# Substitutions in a minibinder against a plasmid stabilization system protein

The target is a plasmid stabilization system protein from Pseudomonadota: MAIALTTQITEQTLNIIQSFKAERIPLSEAEDFVSNLLEKAIVDIEANPLQYPIDQTALLLGVRLHRWLDPTGKYICLFRYLPATDEVILDIFANTKQDWLSLLYLVQISRP

The starting minibinder, our first template: SFDWIEFERPVSEEQILEGLEHLIREFRKARPTSPDPKEALSIFESVYNGLRAGMPKEEAKRILHANGERLISIHIYFFMRRPYQ

Folding the sequences together gives this model.
């Protein structure tokens, strides 16, 4: 069973999802939604990270990110698997209609 | 410290130019009326024009990296907020 970790990018993308929800439902319910989404991703991905396919668009940019899809089919998590430590990094959460590809371009050109 | 997503290879100059073209196009489309991503657009355009005029790739990388956390936060705030529901 792998160990899931988050980053500052993870947190920022989850905050955006929460913000969208809070426009339509009470903030506490939006917080619960995001907490549940994160918990579902952690439980599923930790159990068997390699069952999730590599996103081919991200691969064309030169990064191997697996794609997890939530039960509703509306949300994705793009994550890295680190075989040396049996860890997963939950990089990006997004609604399937959000432009996460543009974010990957920006990370690619701005990284060390 | 900021945790960058790891890419398999060092970025090439051609990839930097391609990424900047994409980002410039997207930031120009989404020009809001409030204080806004103008600084990000200015940085992208400056580096793009610099590279086209002979700026070394490592200089372009340093400029983009030095601004990178801020640029990412601006991008997430303005572009990933777009609702599709």
């Amino acid at each position: 069973m792998a160990i899931a970790l988050t980053t500052q990018i993870t947190e920022q993308t989850l905050n955006i999802i929460q913000s969208f929800k809070a426009e339509r439902i009470p903030l506490s319910e939006a917080e619960d939604f995001v907490s549940n989404l994160l918990e579902k991703a952690i439980v599923d991905i930790e159990a068997n990270p390699l069952q999730y396919p590599i996103d081919q668009t991200a691969l064309l940019l030169g990064v191997r990110l697996h794609r997890w899809l939530d039960p509703t089919g509306k949300y994705i998590c793009l994550f890295r698997y680190l075989p040396a430590t049996d860890e997963v990094i939950l990089d990006i959460f997004a609604n399937t209609k959000q432009d996460w590809l543009s974010l990957l371009y920006l990370v690619q050109i701005s990284r060390p | 410290s900021f945790d960058w997503i790891e890419f398999e290879r060092p970025v090439s100059e051609e990839q930097i130019l391609e990424g900047l073209e994409h980002l410039i196009r997207e930031f120009r489309k989404a020009r809001p009326t409030s204080p806004d991503p103008k600084e990000a657009l200015s940085i992208f355009e400056s580096v793009y024009n610099g590279l086209r005029a002979g700026m070394p790739k490592e200089e372009a990388k340093r400029i983009l990296h030095a601004n990178g956390e801020r640029l990412i936060s601006i991008h997430i705030y303005f572009f990933m907020r777009r609702p599709y529901q």

All structures and outcomes here are computed predictions, and none has been confirmed by experiment.

## The N-terminal loop and helix 3

Problem: Is binding better after F2->D in the binder's N-terminal loop and I72->M in helix 3, or not?

Solution: It is predicted to be far worse, so the template stays. F2 lies against target Q8 and I9, whereas aspartate finds no lasting partner. M72 keeps target L106 but trades V107 for L103, and binder D3 loses its salt bridge to target R80. Either substitution could be responsible.

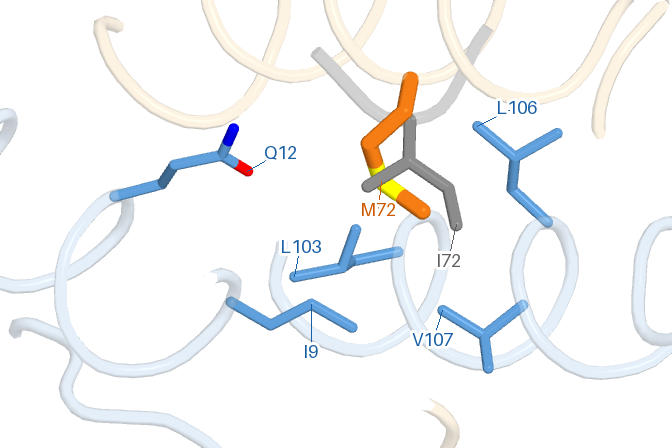
I72->M near target L103, L106 and V107, with the old side chain gray, the new one orange and target residues blue. Dashes in these pictures mark polar contacts in a single prediction; the text goes by what most predictions agree on, which may be fewer bonds.

Problem: Please excuse the basic question, but what do the loop substitutions W4->E and P10->E do to affinity?

Solution: They sharply reduce predicted affinity. W4 rests on target S110, R111 and P112, while E4 only grazes target R80. Position 10 brushes target R111 either way, so losing the broad tryptophan ring is the likelier cause.

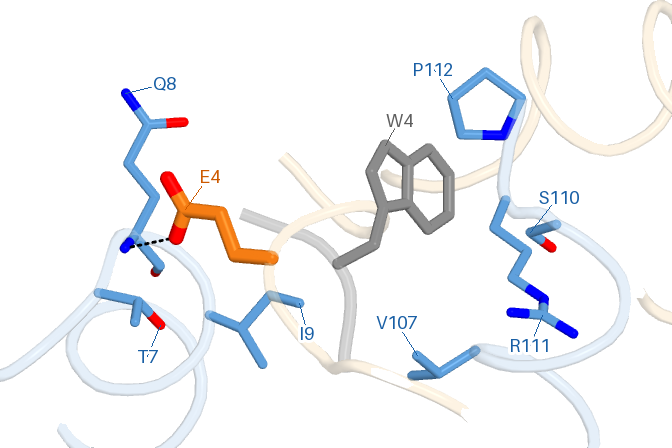
W4->E with target S110, R111 and P112.

Problem: Do M80->F in helix 3 and Y84->F in the C-terminal tail do anything to binding at all?

Solution: Yes, they strengthen it in the prediction, and this mutant becomes the template. F80 keeps methionine's contacts with target T13, Q98, W100 and L103 and adds I16, I92 and A94. Position 84 moves from target Q98 to F20 and K97. The ring at 80 plausibly fills a largely hydrophobic pocket more fully, though both substitutions may contribute.

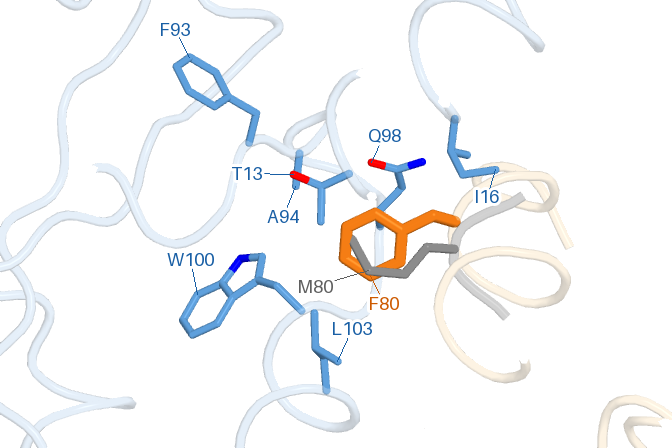
M80->F among target T13, I16, A94, W100 and L103.

Problem: Is binding better after L23->Q in helix 1 and I76->Q in helix 3?

Solution: No, modelled binding is worse. Q23 hydrogen-bonds to the backbone of target S102 but leaves L106, and Q76 lets go of target T13 and I16. Polar amides probably make poor replacements for hydrocarbon beside the target's leucine and isoleucine.

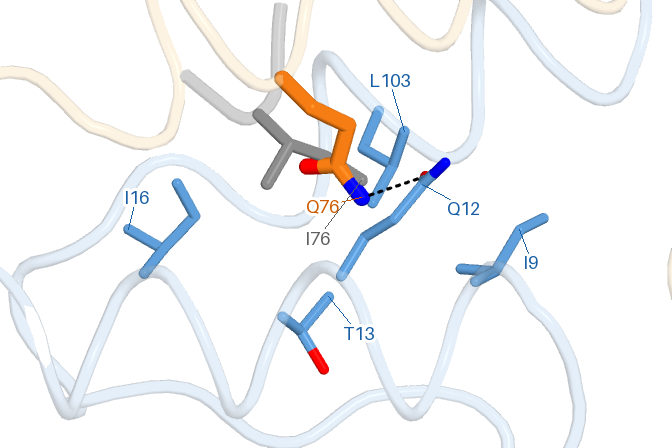
I76->Q beside target Q12, T13, I16 and L103.

Problem: What happens to affinity with F7->S in the N-terminal loop and Y77->W in helix 3?

Solution: It is predicted to fall. F7 spans target L61, V63, V107, Q108 and R111, and little serine retains only V63. Position 77 skims target I16 with either ring, which points to the lost packing at position 7.

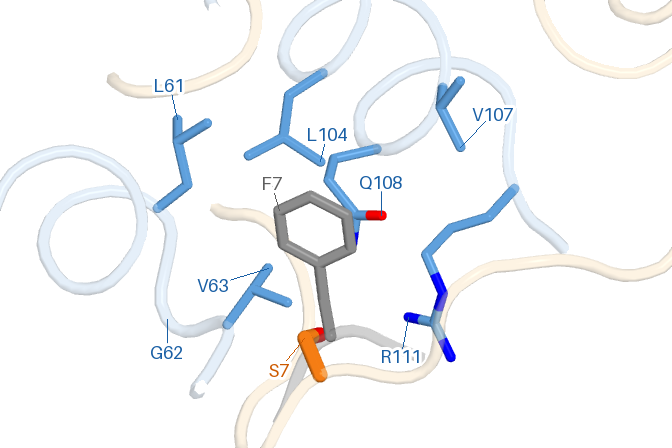
F7->S among target L61, V63, V107, Q108 and R111.

## Helices 1 and 2, and the flanking contacts

Problem: Do R9->K in the loop and E26->R in helix 1 affect binding at all?

Solution: Yes, computed binding strengthens, and both enter the template. E26 holds a negative charge near target D99, whereas R26 forms a salt bridge with it. K9 only brushes target R111 in this model, where R9 makes a backbone hydrogen bond. Turning repulsion into attraction is the likely benefit, although it is not tested alone.

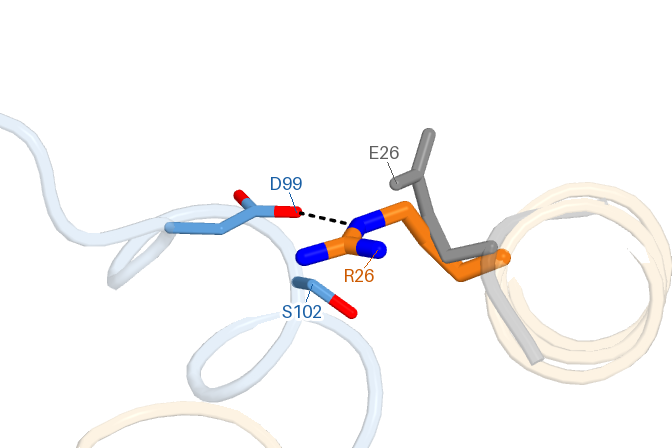
E26->R beside target D99 and S102.

Problem: Is binding better after P37->A in helix 2 and I76->L in helix 3, or not?

Solution: It is worse in the prediction, and neither is kept. Position 37 has no stable contact with the target before or after. L76 holds target Q12 and L103 but loses T13 and I16. That loss may matter, or removing proline may affect the binder's own fold.

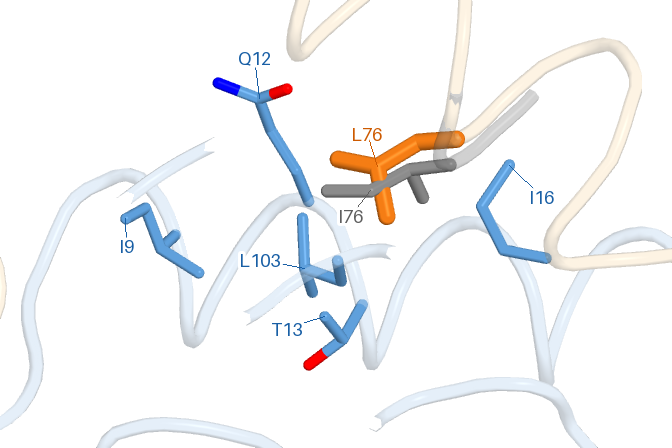
I76->L with target Q12, T13, I16 and L103.

Problem: What do I5->F in the loop and H65->M in helix 3 do to affinity?

Solution: They greatly reduce expected affinity. F5 gains target L65, I92 and L104 while leaving I9 and R80. M65 lies against target R111 and P112 but cannot reproduce histidine's hydrogen bond to the S110 backbone. The new hydrophobic contacts apparently fail to offset the losses.

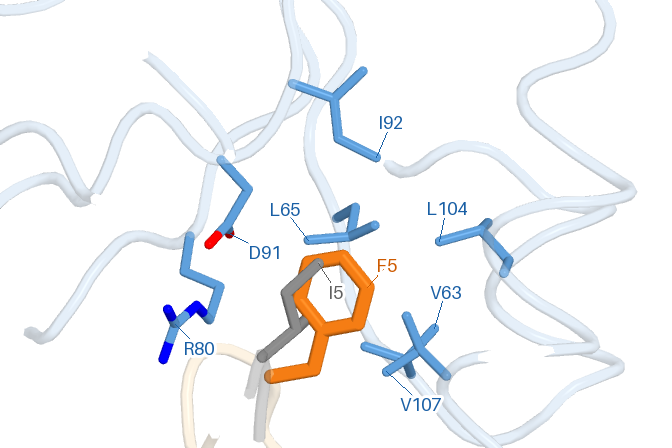
I5->F among target L65, R80, D91, I92, L104 and V107.

Problem: Does pairing D3->L in the loop with F80->W in helix 3 do anything to binding?

Solution: Yes, it weakens predicted binding. L3 escapes the like charge of target D91 but sacrifices the salt bridge to R80. W80 adds hydrogen bonds to target Q98 and the F93 backbone, and exchanges I92 for I17. The missing salt bridge or the bulkier ring could outweigh those bonds.

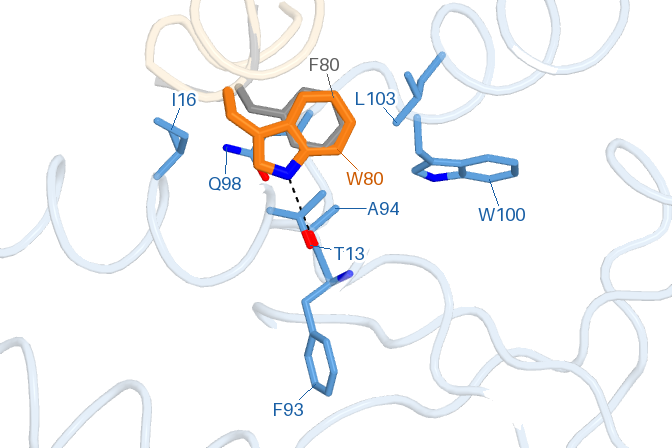
F80->W among target T13, I16, F93, Q98 and W100.

Problem: Is binding better with I16->Y in helix 1 and H65->E in helix 3?

Solution: No, it is computed to be much worse. Y16 makes fuller contact with target I109, but E65 loses the hydrogen bond to the target's S110 backbone, and binder D3 loses its salt bridge. Like methionine, charged glutamate has no side-chain hydrogen to donate, which may be the shared problem.

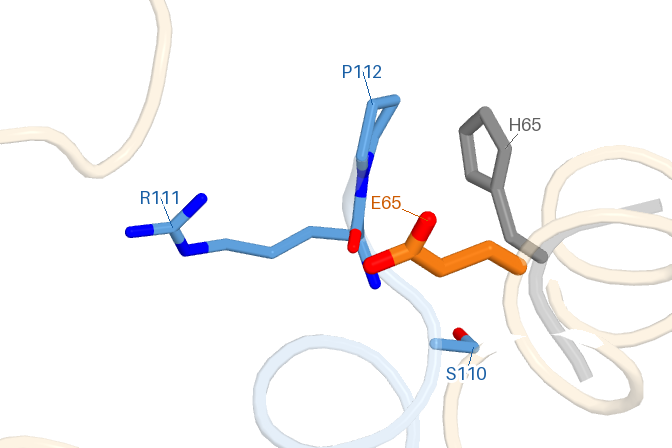
H65->E beside target S110, R111 and P112.

## The end of helix 3 and the tail

Problem: A basic question again: what do I76->L and F79->I, both in helix 3, do to affinity?

Solution: They raise predicted affinity, and this mutant is the new template. L76 touches target Q12, I16 and L103, giving up T13. I79 just reaches target D99, while F79 has no consistent partner. Since I76->L also appears in a losing mutant, position 79 may make the difference, but these contacts do not explain how.

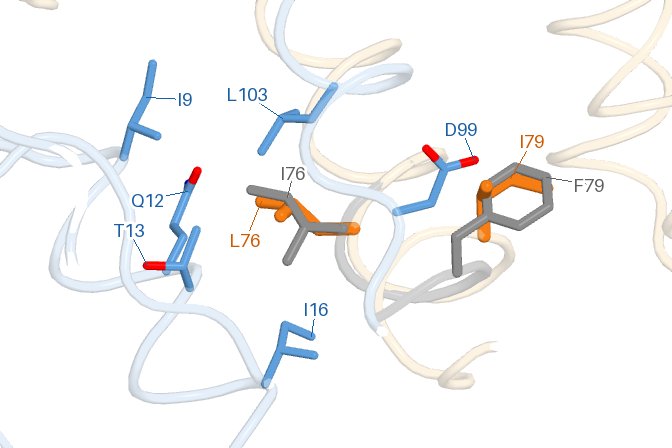
I76->L and F79->I with target Q12, I16, D99 and L103.

Problem: Do R26->E in helix 1 and F80->M in helix 3 change binding at all?

Solution: Yes, restoring these starting residues weakens modelled binding. E26 again faces target D99 with a like charge, and M80 loses target T13, I16, A94, W100 and L103. This supports both the salt bridge and the filled pocket without separating their contributions.

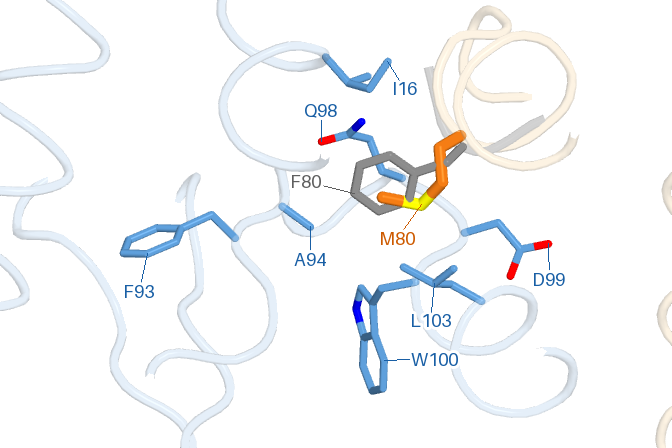
F80->M among target I16, A94, Q98, W100 and L103.

Problem: Is binding better after F80->W in helix 3 and F84->Y in the tail, or not?

Solution: The prediction is far worse. W80 gains a hydrogen bond to the target's D99 backbone but loses I16 and the backbone bond to Q98. Y84 picks up target F20 and Q98 but drops D99 and the backbone bond to K97. Both W80 mutants lose ground, hinting that tryptophan fits less well than phenylalanine, though each carries another substitution.

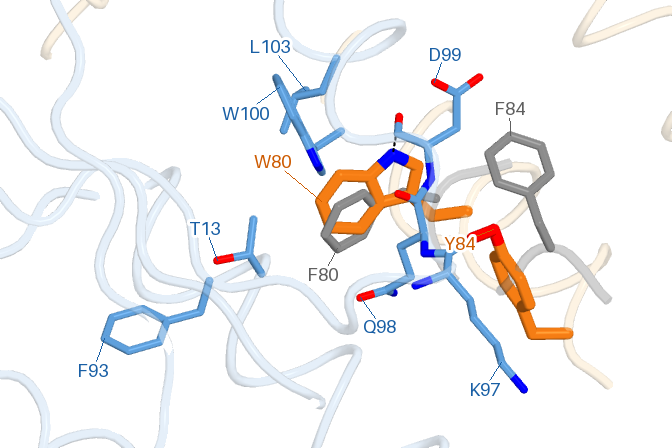
F80->W and F84->Y with target K97, Q98, D99 and W100.

Problem: What do E18->W in helix 1 and R81->V in helix 3 do to affinity?

Solution: They lower computed affinity steeply. E18 hydrogen-bonds to target Y105, while tryptophan finds no settled contact. R81 lies along target I16 and F20, hydrogen-bonds to S19 and forms a salt bridge with E23; short valine reaches only I16. Both substitutions remove polar pairings, and either loss could be costly.

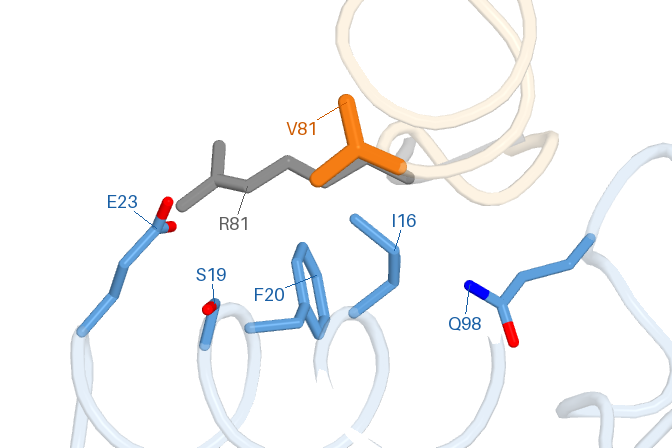
R81->V beside target I16, S19, F20 and E23.

## Around the target's C-terminal helix

Problem: Do L71->M and I79->F in helix 3 do anything to binding at all?

Solution: Yes, they are predicted to weaken it greatly. Position 71 meets target L106 either way, and F79 gives up a faint contact with target D99. Nearby, binder H75 shifts its hydrogen bond from target S102 to the D99 backbone, and binder F80 leaves target L103. The result fits a preference for I79, but the direct contacts hardly explain its size.

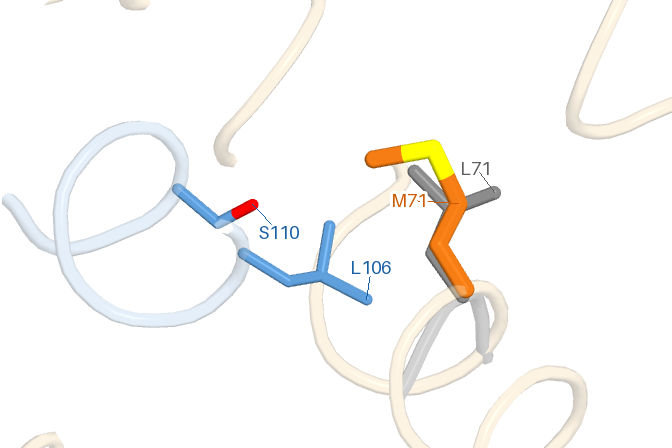
L71->M with target L106 and S110.

Problem: Is binding better after W4->K in the loop and H65->I in helix 3?

Solution: No, it is expected to be worse. K4 makes a backbone hydrogen bond with target R80 but abandons tryptophan's seat on S110, R111 and P112. I65 touches target R111 and P112 without bonding to S110. Both losses echo earlier mutants, suggesting that the grip on the target's C-terminus matters.

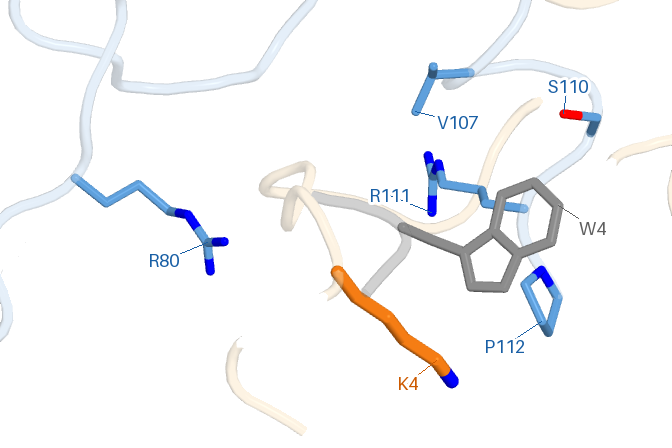
W4->K with target R80, S110, R111 and P112.

Problem: What do Q15->L and L20->W, both in helix 1, do to affinity?

Solution: They cut predicted affinity severely. Q15 lightly touches target L61, Q108 and I109, whereas L15 settles against target L60 and L61. W20 meets target I109 just as leucine does. Binder F2 and I5 lose target Q8 and I9, respectively, so added bulk may be shifting the binder, though the cause is unclear.

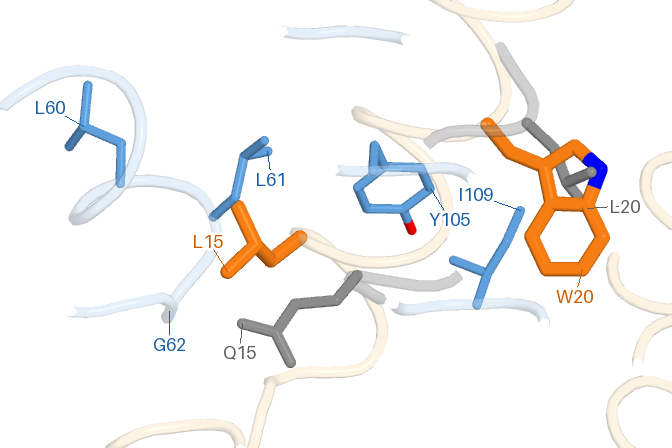
Q15->L and L20->W near target L60, L61 and I109, with the old binder laid onto the new pose.

## The interface as a whole

The best design carries R9->K, E26->R, I76->L, F79->I, M80->F and Y84->F, and is predicted to bind far better than the start, with a confidently modelled interface.

Its sequence: SFDWIEFEKPVSEEQILEGLEHLIRRFRKARPTSPDPKEALSIFESVYNGLRAGMPKEEAKRILHANGERLISIHLYFIFRRPFQ

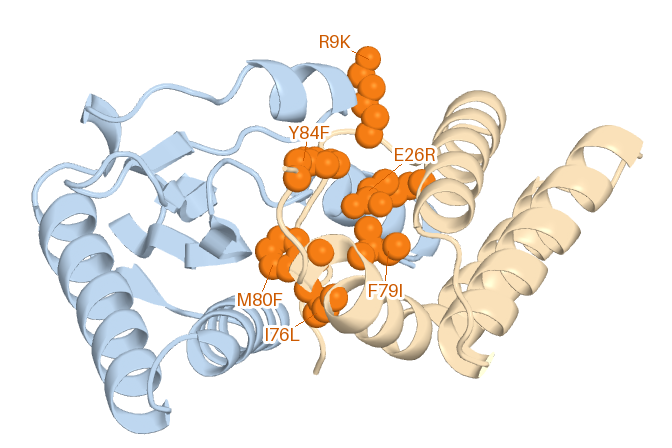
The final complex, with the target pale blue, the binder pale orange and side chains that differ from the start as orange spheres.

What does this target want from a binder? Because the substitutions come in pairs, preferences at single positions are inferences. In the binder's N-terminal loop, the predictions favor aromatic F2, W4 and F7, aliphatic I5, and an acid at position 3 facing target R80. In helix 1, they favor E18 for target Y105, leucines at 20 and 23 for target I109 and L106, and a positive charge at 26 opposite target D99.

In helix 3, the predictions favor H65 bonding to the target's S110 backbone, aliphatic side chains at 71, 72, 76 and 79, and R81 reaching target E23. Phenylalanine is preferred at 80, in the pocket lined by target I16, A94, W100 and L103, and at 84 in the tail.

The predictions argue against making the loop's aromatic residues small or charged, placing glutamine on hydrophobic contacts, setting an acid beside target D99, stripping the polar bonds from binder positions 18, 65 and 81, or enlarging positions 20 and 80 to tryptophan.